The target is a DUF4180 domain-containing protein from Bacillota.

Target sequence: MNYRVVNKNNVKYIEFASEAWKLSSEQDVVDCISICMEKDIYTIIFPSKVLSEDFFNLKTRLAGMALQKFINYHVKVAVIIEDEEQYNDRFKEMIMEANKGNNFRTFKNIQEAEIWISKL

Starting minibinder sequence: NLSEEDEEALQELFNTLKEKGGMNDEAASFMVKYARLLEDEEEVEDFLRDVGVDDPEIFRRIKEALMRR

Backbone model:
């Protein structure tokens, strides 16, 4: 699992990288939360390529499990989705609903995500 | 618009998510909304089994509330 700590312009977050792994299991979610606890930083940015195909398929329940754990452990999550057209209607509906809240949001680029984080 | 019966069923799901799933209010609320996005009966039934909804009548009522569009 590849990540870096970002601390700039009054925002702090953990950014995960897609090179060698994907978030594809409950254990991966637990590992992300463990890193948050270790670093004392409870904000994450995921590029969409870090998330497995199962995450985008709601019937696997990976996204549901992941988000409830992040919410339950008070971790705020931003996902960078440059092209949302690729995802099915059920996933798009989930992100529309999540974007009404303040625990999980999607953004077209990292700059928009950092603005959201700065207001948390 | 949800009927009173459907609202009561979803409240039971919310309570079960908190009590058996160990979720705080926000996580449980999210999971109720997520469950309404499940598309078919088998997906809803699998979800309810995993959550631990044991009472057959409560199970049926929650399933009906989730399946109503």
């Amino acid at each position: 699992m590849n990540y870096r700590v970002v601390n700039k312009n009054n925002v702090k977050y953990i950014e995960f990288a897609s090179e060698a792994w994907k978030l594809s299991s409950e254990q991966d979610v637990v590992d992300c939360i463990s890193i948050c606890m270790e670093k004392d930083i409870y904000t994450i940015i995921f590029p969409s390529k870090v998330l497995s195909e199962d995450f985008f398929n709601l019937k696997t329940r990976l996204a549901g499990m992941a988000l409830q754990k992040f919410i339950n452990y008070h971790v705020k999550v931003a996902v960078i989705i440059e092209d949302e057209e690729q995802y099915n209607d059920r996933f798009k509906e989930m992100i529309m609903e999540a974007n009404k809240g303040n625990n999980f949001r999607t953004f077209k680029n990292i700059q928009e995500a950092e603005i959201w984080i700065s207001k948390l | 618009n949800l009927s009173e019966e459907d609202e009561e069923a979803l409240q039971e799901l919310f309570n079960t998510l908190k009590e058996k799933g160990g979720m705080n209010d926000e996580a449980a609320s999210f999971m109720v909304k997520y469950a309404r996005l499940l598309e078919d009966e088998e997906e809803v039934e699998d979800f309810l089994r995993d959550v631990g909804v044991d009472d057959p009548e409560i199970f049926r009522r929650i399933k009906e509330a989730l399946m109503r569009r």

All structures and binding outcomes described here were computed, and none was measured.

## Design 1: E39V and E43M

With E39V and E43M introduced, the predicted verdict for binding was little change. The binder's loop residue Glu39 had rested against target Arg90, which Val39 only grazed. In helix 3, Met43 kept the contact with target Lys59 but gave up a salt bridge to Arg90. Those Arg90 contacts therefore seemed dispensable, and the starting design remained the running best.

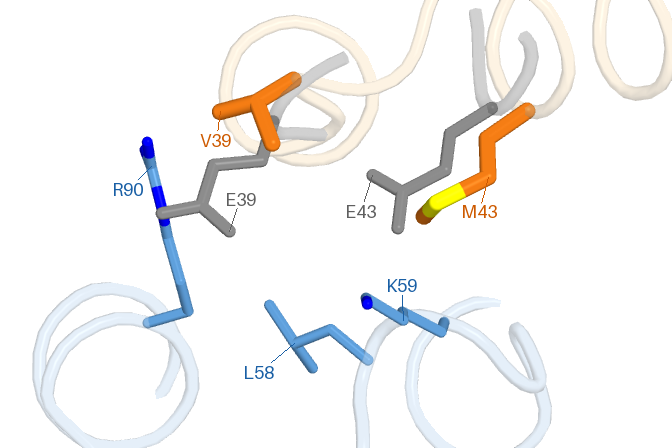
E43M and E39V near target Leu58, Lys59 and Arg90, with old side chains in gray, new ones in orange and target residues in blue. Each close-up shows one of several predicted models, with close polar atoms joined by dashes; the text counts only contacts that most of the models share.

## Design 2: A27F and E43H

All told, the A27F and E43H variant was predicted to bind far more weakly than the running best. Ala27, in the binder's helix 2, had nestled against target Gln68, Ile71 and Asn72, while Glu43 had reached target Lys59 and Arg90. The variant could not be placed reliably. A phenyl ring may have been too large for the alanine's space, though His43 could also have contributed.

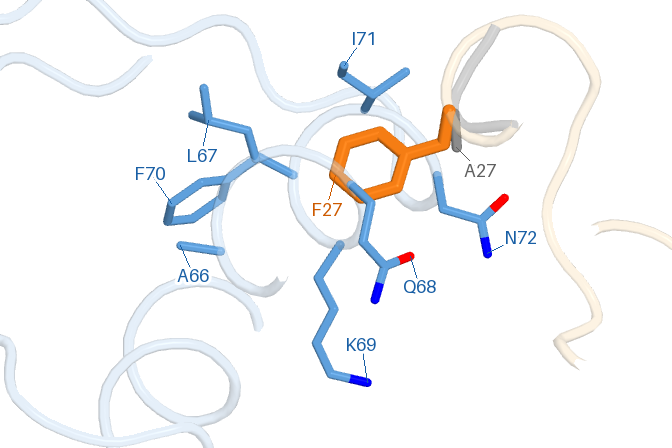
A27F laid onto the earlier design's pose, near target Gln68, Ile71 and Asn72.

## Design 3: A27W and L38Y

A27W and L38Y made for a far looser binder than the running best in the prediction. No dependable binding arrangement emerged. The binder's loop residue Leu38 had only brushed target Leu58 and Arg90, so suspicion fell more on tryptophan, whose double ring replaced a methyl group lying directly against the target helix.

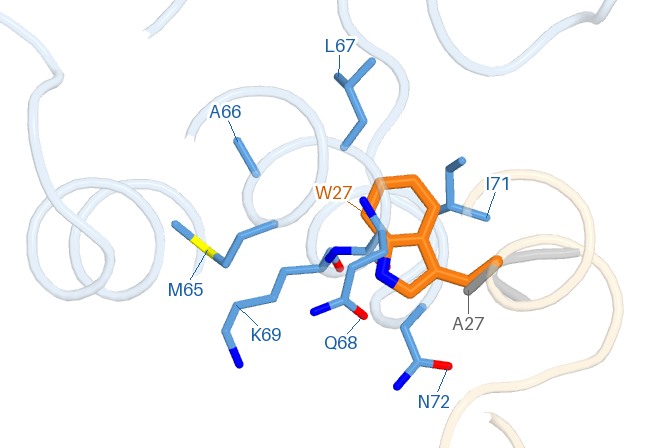
A27W overlaid on the earlier design's pose, near target Leu67, Gln68, Ile71 and Asn72.

## Design 4: N24V and L37Y

With N24V and L37Y installed, the binder was predicted to be inferior to the running best. In the binder's loop, Val24 kept the backbone hydrogen bond to target Asn72 but lacked the amide for the side-chain bond. In helix 2, Tyr37 still met target Glu93 and Met94 but traded Leu58 for Glu97, and binder Lys33 lost its salt bridge to Glu97. Either swap could have explained the decline.

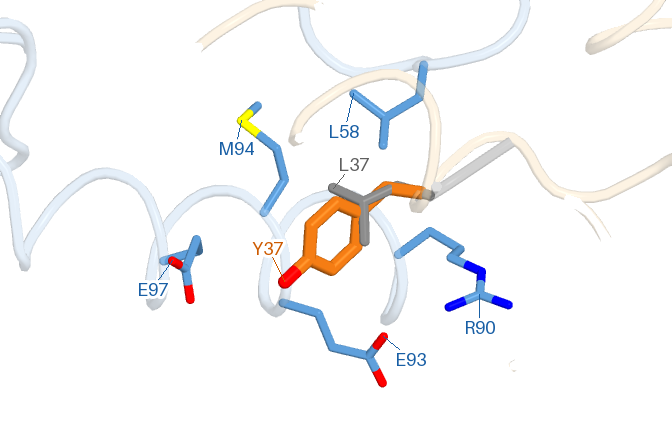
L37Y among target Leu58, Arg90, Glu93, Met94 and Glu97.

## Design 5: E26L and A27Y

When E26L and A27Y were introduced, the computed verdict was severe impairment, with no trustworthy placement on the target. Binder Glu26, in helix 2, had made only glancing contact with target Ile71 and Asn103. Losing it seemed a less likely cause than crowding from another aromatic ring at position 27.

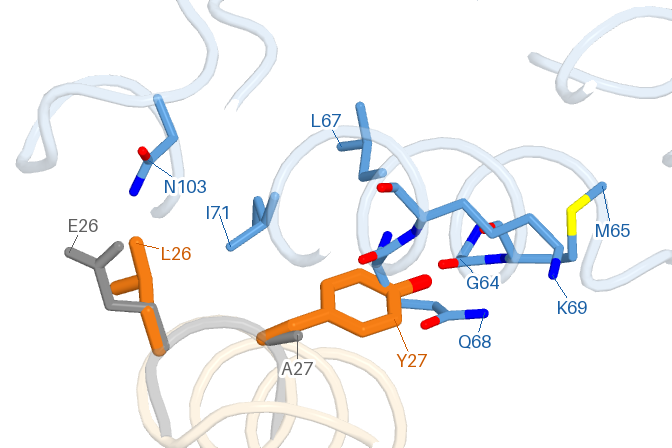
A27Y and E26L laid onto the earlier design's pose, near target Gln68, Ile71 and Asn103.

## Design 6: A27Y and D46E

Overall, the A27Y and D46E variant was expected to bind far more weakly than the running best, and its position on the target was uncertain. Binder Asp46, in helix 3, had scarcely reached target Arg61, and glutamate preserved its charge. So large a loss alongside so mild a second swap strengthened the case against Tyr27.

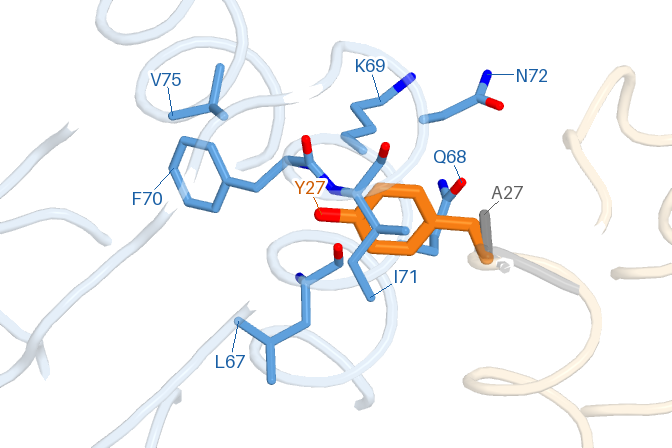
A27Y superimposed on the earlier design's pose, near target Gln68, Ile71, Asn72 and Val75.

## Design 7: A27I and D50T

A27I and D50T gave a far looser predicted binder than the running best. No reliable complex was available to show the new contacts. Isoleucine branches close to the backbone and may have crowded target Gln68, Ile71 and Asn72. However, threonine also removed the charge behind the salt bridge from Asp50, in binder helix 3, to target Arg61.

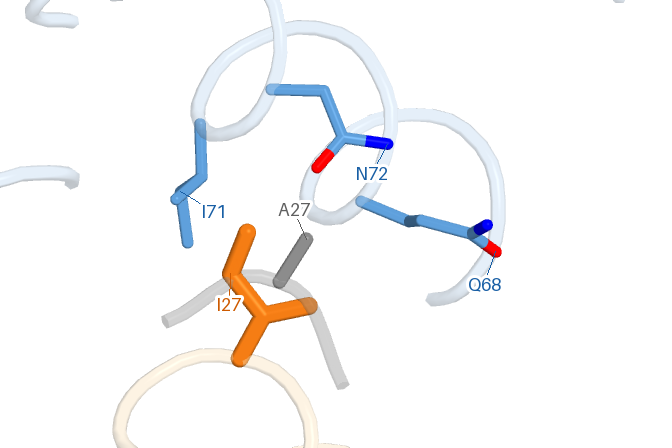
A27I beside target Gln68, Ile71 and Asn72.

## Design 8: L37F and F47L

With L37F and F47L in place, the binder was modelled as superior to the running best. Binder Phe37 met the same target residues as leucine had, Leu58, Glu93 and Met94, and its larger nonpolar face may have covered them better. In helix 3, Leu47 kept the contact with target Arg61. Binder Tyr34 gained target Ala63 and lost Met94. Neither swap could be credited alone, and both were carried forward in the new running best.

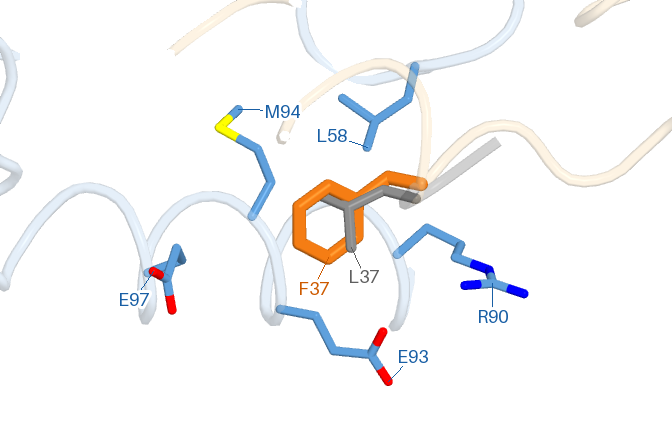
L37F among target Leu58, Arg90, Glu93, Met94 and Glu97.

## Design 9: Y34R and F37Y

Once Y34R and F37Y were introduced, the predicted verdict was a large impairment, and no credible bound arrangement was found. Tyr34, in binder helix 2, had hydrogen-bonded to the backbone of target Leu58 and lain against Leu58, Arg61, Ala63 and Gly64. Arginine removed that ring and may have been repelled by Arg61. Tyr37 added a hydroxyl near nonpolar target Leu58 and Met94, another possible cost.

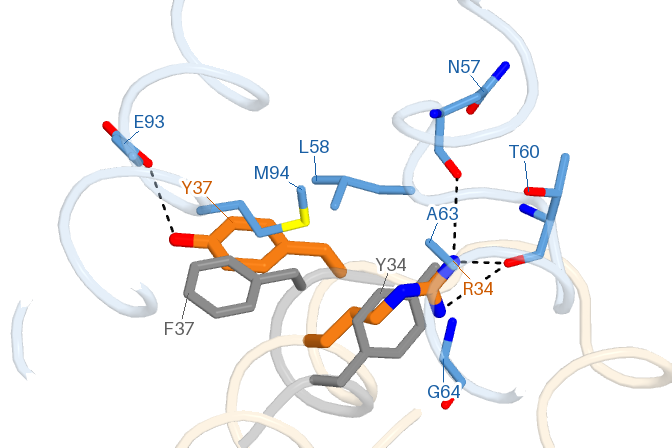
Y34R and F37Y near target Leu58, Ala63, Gly64, Glu93 and Met94.

## Design 10: E26D and E43D

All told, the E26D and E43D variant was predicted to bind more strongly than the running best. Each swap shortened an acidic binder side chain by one carbon. Asp26 still only skimmed target Ile71 and Asn103, and Asp43 lay against target Lys59 as glutamate had. The contacts did not explain the gain. Both swaps joined the running best.

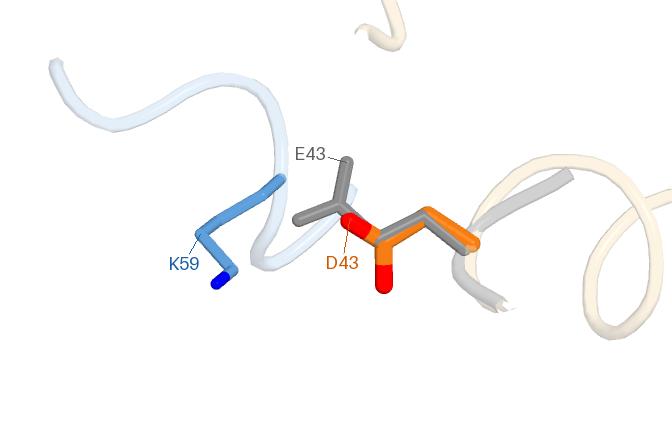
E43D beside target Lys59.

## Design 11: E39P and D50E

E39P and D50E left the binder neither clearly tighter nor looser in the prediction. Binder Pro39 gave up the salt bridge that Glu39 now made with target Arg90 and leaned on Lys59 instead, while Glu50 preserved the bridge to target Arg61. Binder Phe37 exchanged target Leu58 for Glu97. Gains and losses may have balanced, and neither swap was kept.

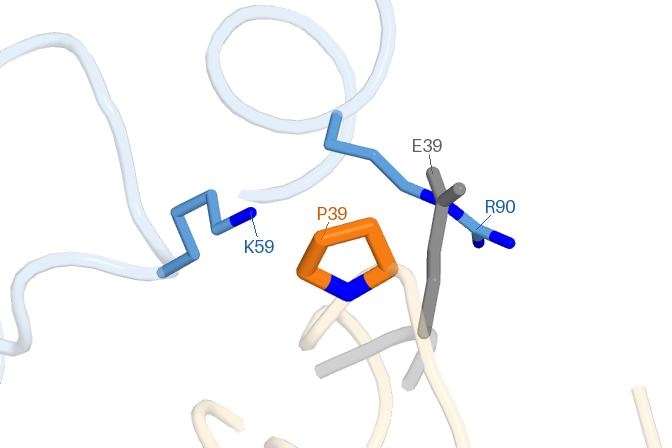
E39P near target Lys59 and Arg90.

## Design 12: F37L and L47Y

With F37L and L47Y installed, the binder was computed to be inferior to the running best. Binder Leu37 still reached target Leu58, Glu93 and Met94, but Tyr47 hardly met target Arg61, where leucine had made steady contact. Farther away, binder Phe30 lost target Gly64 and Gln68 while gaining Met94, and binder Asn24 lost a hydrogen bond to the Asn72 backbone. The result supported the pairing of Phe37 and Leu47 without separating their roles.

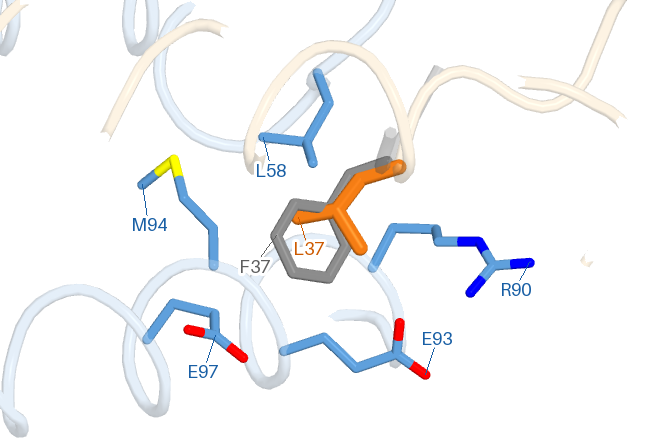
F37L among target Leu58, Arg90, Glu93, Met94 and Glu97.

## Design 13: E39P and E41P

When E39P and E41P were introduced, the modelled verdict was essentially no change. Binder Pro39 again traded target Arg90 for Lys59. Position 41 had no lasting target contact before or after, and it lay at the start of helix 3, where proline is often tolerated. The Arg90 salt bridge again looked optional, and the running best stood.

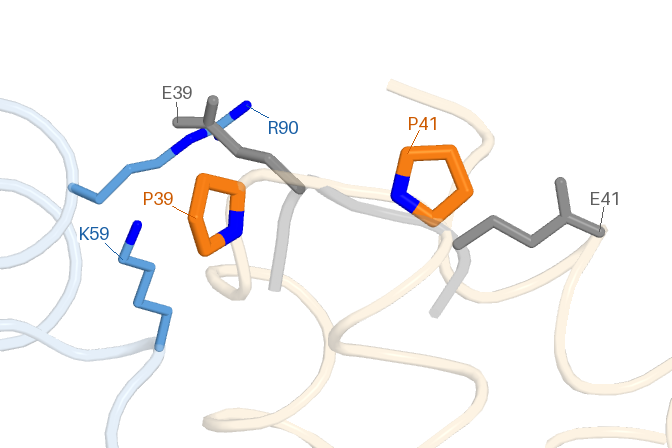
E39P and E41P shown with target Lys59 and Arg90.

## Design 14: A27L and D43H

Taken together, A27L and D43H were predicted to weaken binding greatly, leaving no well-defined complex. Histidine removed the binder's negative charge beside target Lys59, which may have mattered. Still, leucine now joined phenylalanine, tryptophan, tyrosine and isoleucine as replacements for binder Ala27 that accompanied a large loss, suggesting a lack of room whatever the side chain's shape.

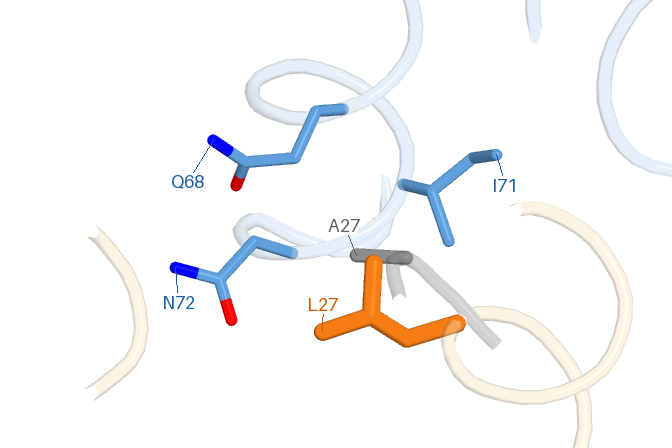
A27L beside target Gln68, Ile71 and Asn72.

## Design 15: T16I and D26E

T16I and D26E left predicted binding about as tight as that of the running best, and neither was kept. Position 16, in binder helix 1, made no consistent target contact with either side chain. Glu26 touched target Ile71 and Asn103 as lightly as aspartate had. This hinted that E43D had mattered more in design 10, although T16I kept the comparison from being clean.

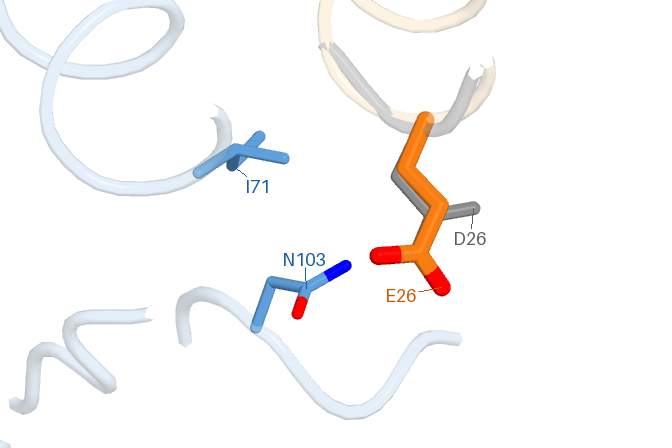
D26E near target Ile71 and Asn103.

## Design 16: D43E and L47F

With D43E and L47F restoring two starting residues, the binder was predicted to be inferior to the running best. Binder Glu43 only grazed target Lys59 and Arg61, whereas aspartate had sat against Lys59. Phe47 kept the contact with target Arg61, and binder Lys33 lost its salt bridge to target Glu97. Since Phe37 was still present, at least one of Asp43 and Leu47 appeared to contribute as well.

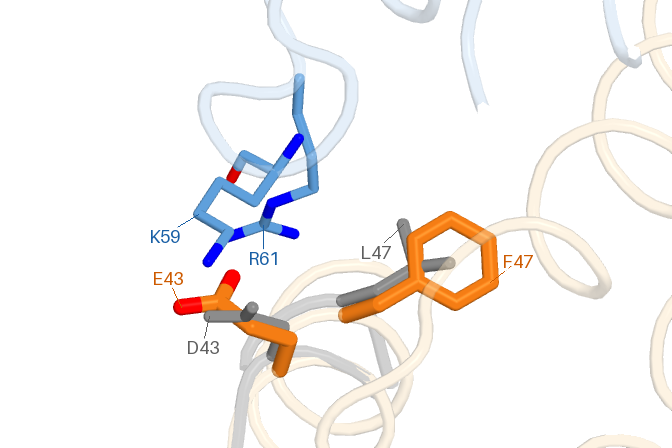
D43E and L47F beside target Lys59 and Arg61.

## Design 17: Y34D and D50S

With Y34D and D50S introduced, the computed verdict was a large impairment. Binder Asp34 lost tyrosine's hydrogen bond to the target Leu58 backbone and its broad contact surface, merely brushing target Gly64 and Met94. Ser50 lost the salt bridge to target Arg61. Binder Asn24 also lost hydrogen bonds to target Asn72, suggesting that the disturbance spread along the interface. Neither swap was kept.

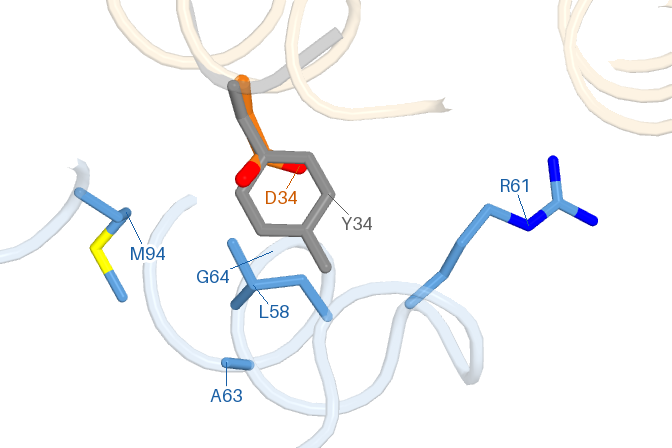
Y34D among target Leu58, Arg61, Ala63, Gly64 and Met94.

## The overall best

Design 10 was the overall best, carrying E26D, L37F, E43D and F47L. It was predicted to bind far better than the starting design, and its interface was modelled with confidence.

Final sequence: NLSEEDEEALQELFNTLKEKGGMNDDAASFMVKYARFLEDEEDVEDLLRDVGVDDPEIFRRIKEALMRR

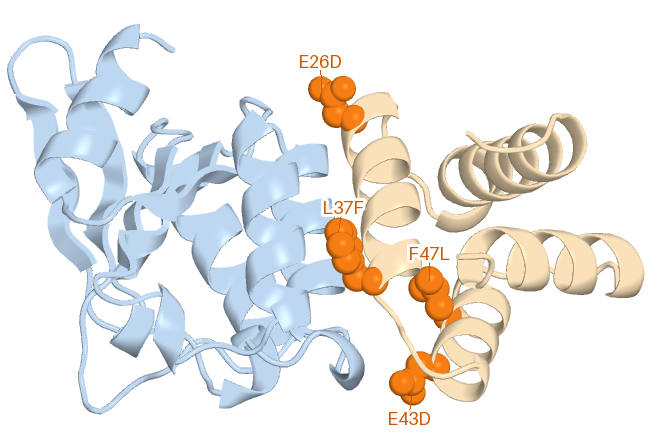
The whole final complex, with the target in pale blue, the binder in pale orange and the side chains that differ from the start as orange spheres.

## What this target wants from a binder

The predictions favored an interface built on binder helix 2, though the swaps came in pairs and each single-position preference remained an inference. Position 27 appeared to need a small side chain, with alanine fitting against target Gln68, Ile71 and Asn72. Tyrosine suited position 34, supplying a ring and a hydrogen bond to the target Leu58 backbone. Phenylalanine suited position 37, over target Leu58, Glu93 and Met94, in company with binder Leu47. Binder Phe30 and Met31 covered the target helix around Gly64 and Gln68 but were never varied.

On either side of this helix, the favored binder had Asn24 hydrogen-bonding to target Asn72, the short acid Asp43 beside target Lys59, and Leu47 plus an acid at position 50 against target Arg61. Either aspartate or glutamate served at binder positions 26 and 50, and positions 16, 39 and 41 tolerated the swaps tried.

Above all, the predictions argued against bulk at binder position 27 and against charged replacements for Tyr34. With less certainty, they also disfavored tyrosine at positions 37 and 47 and the loss of the Asn24 amide.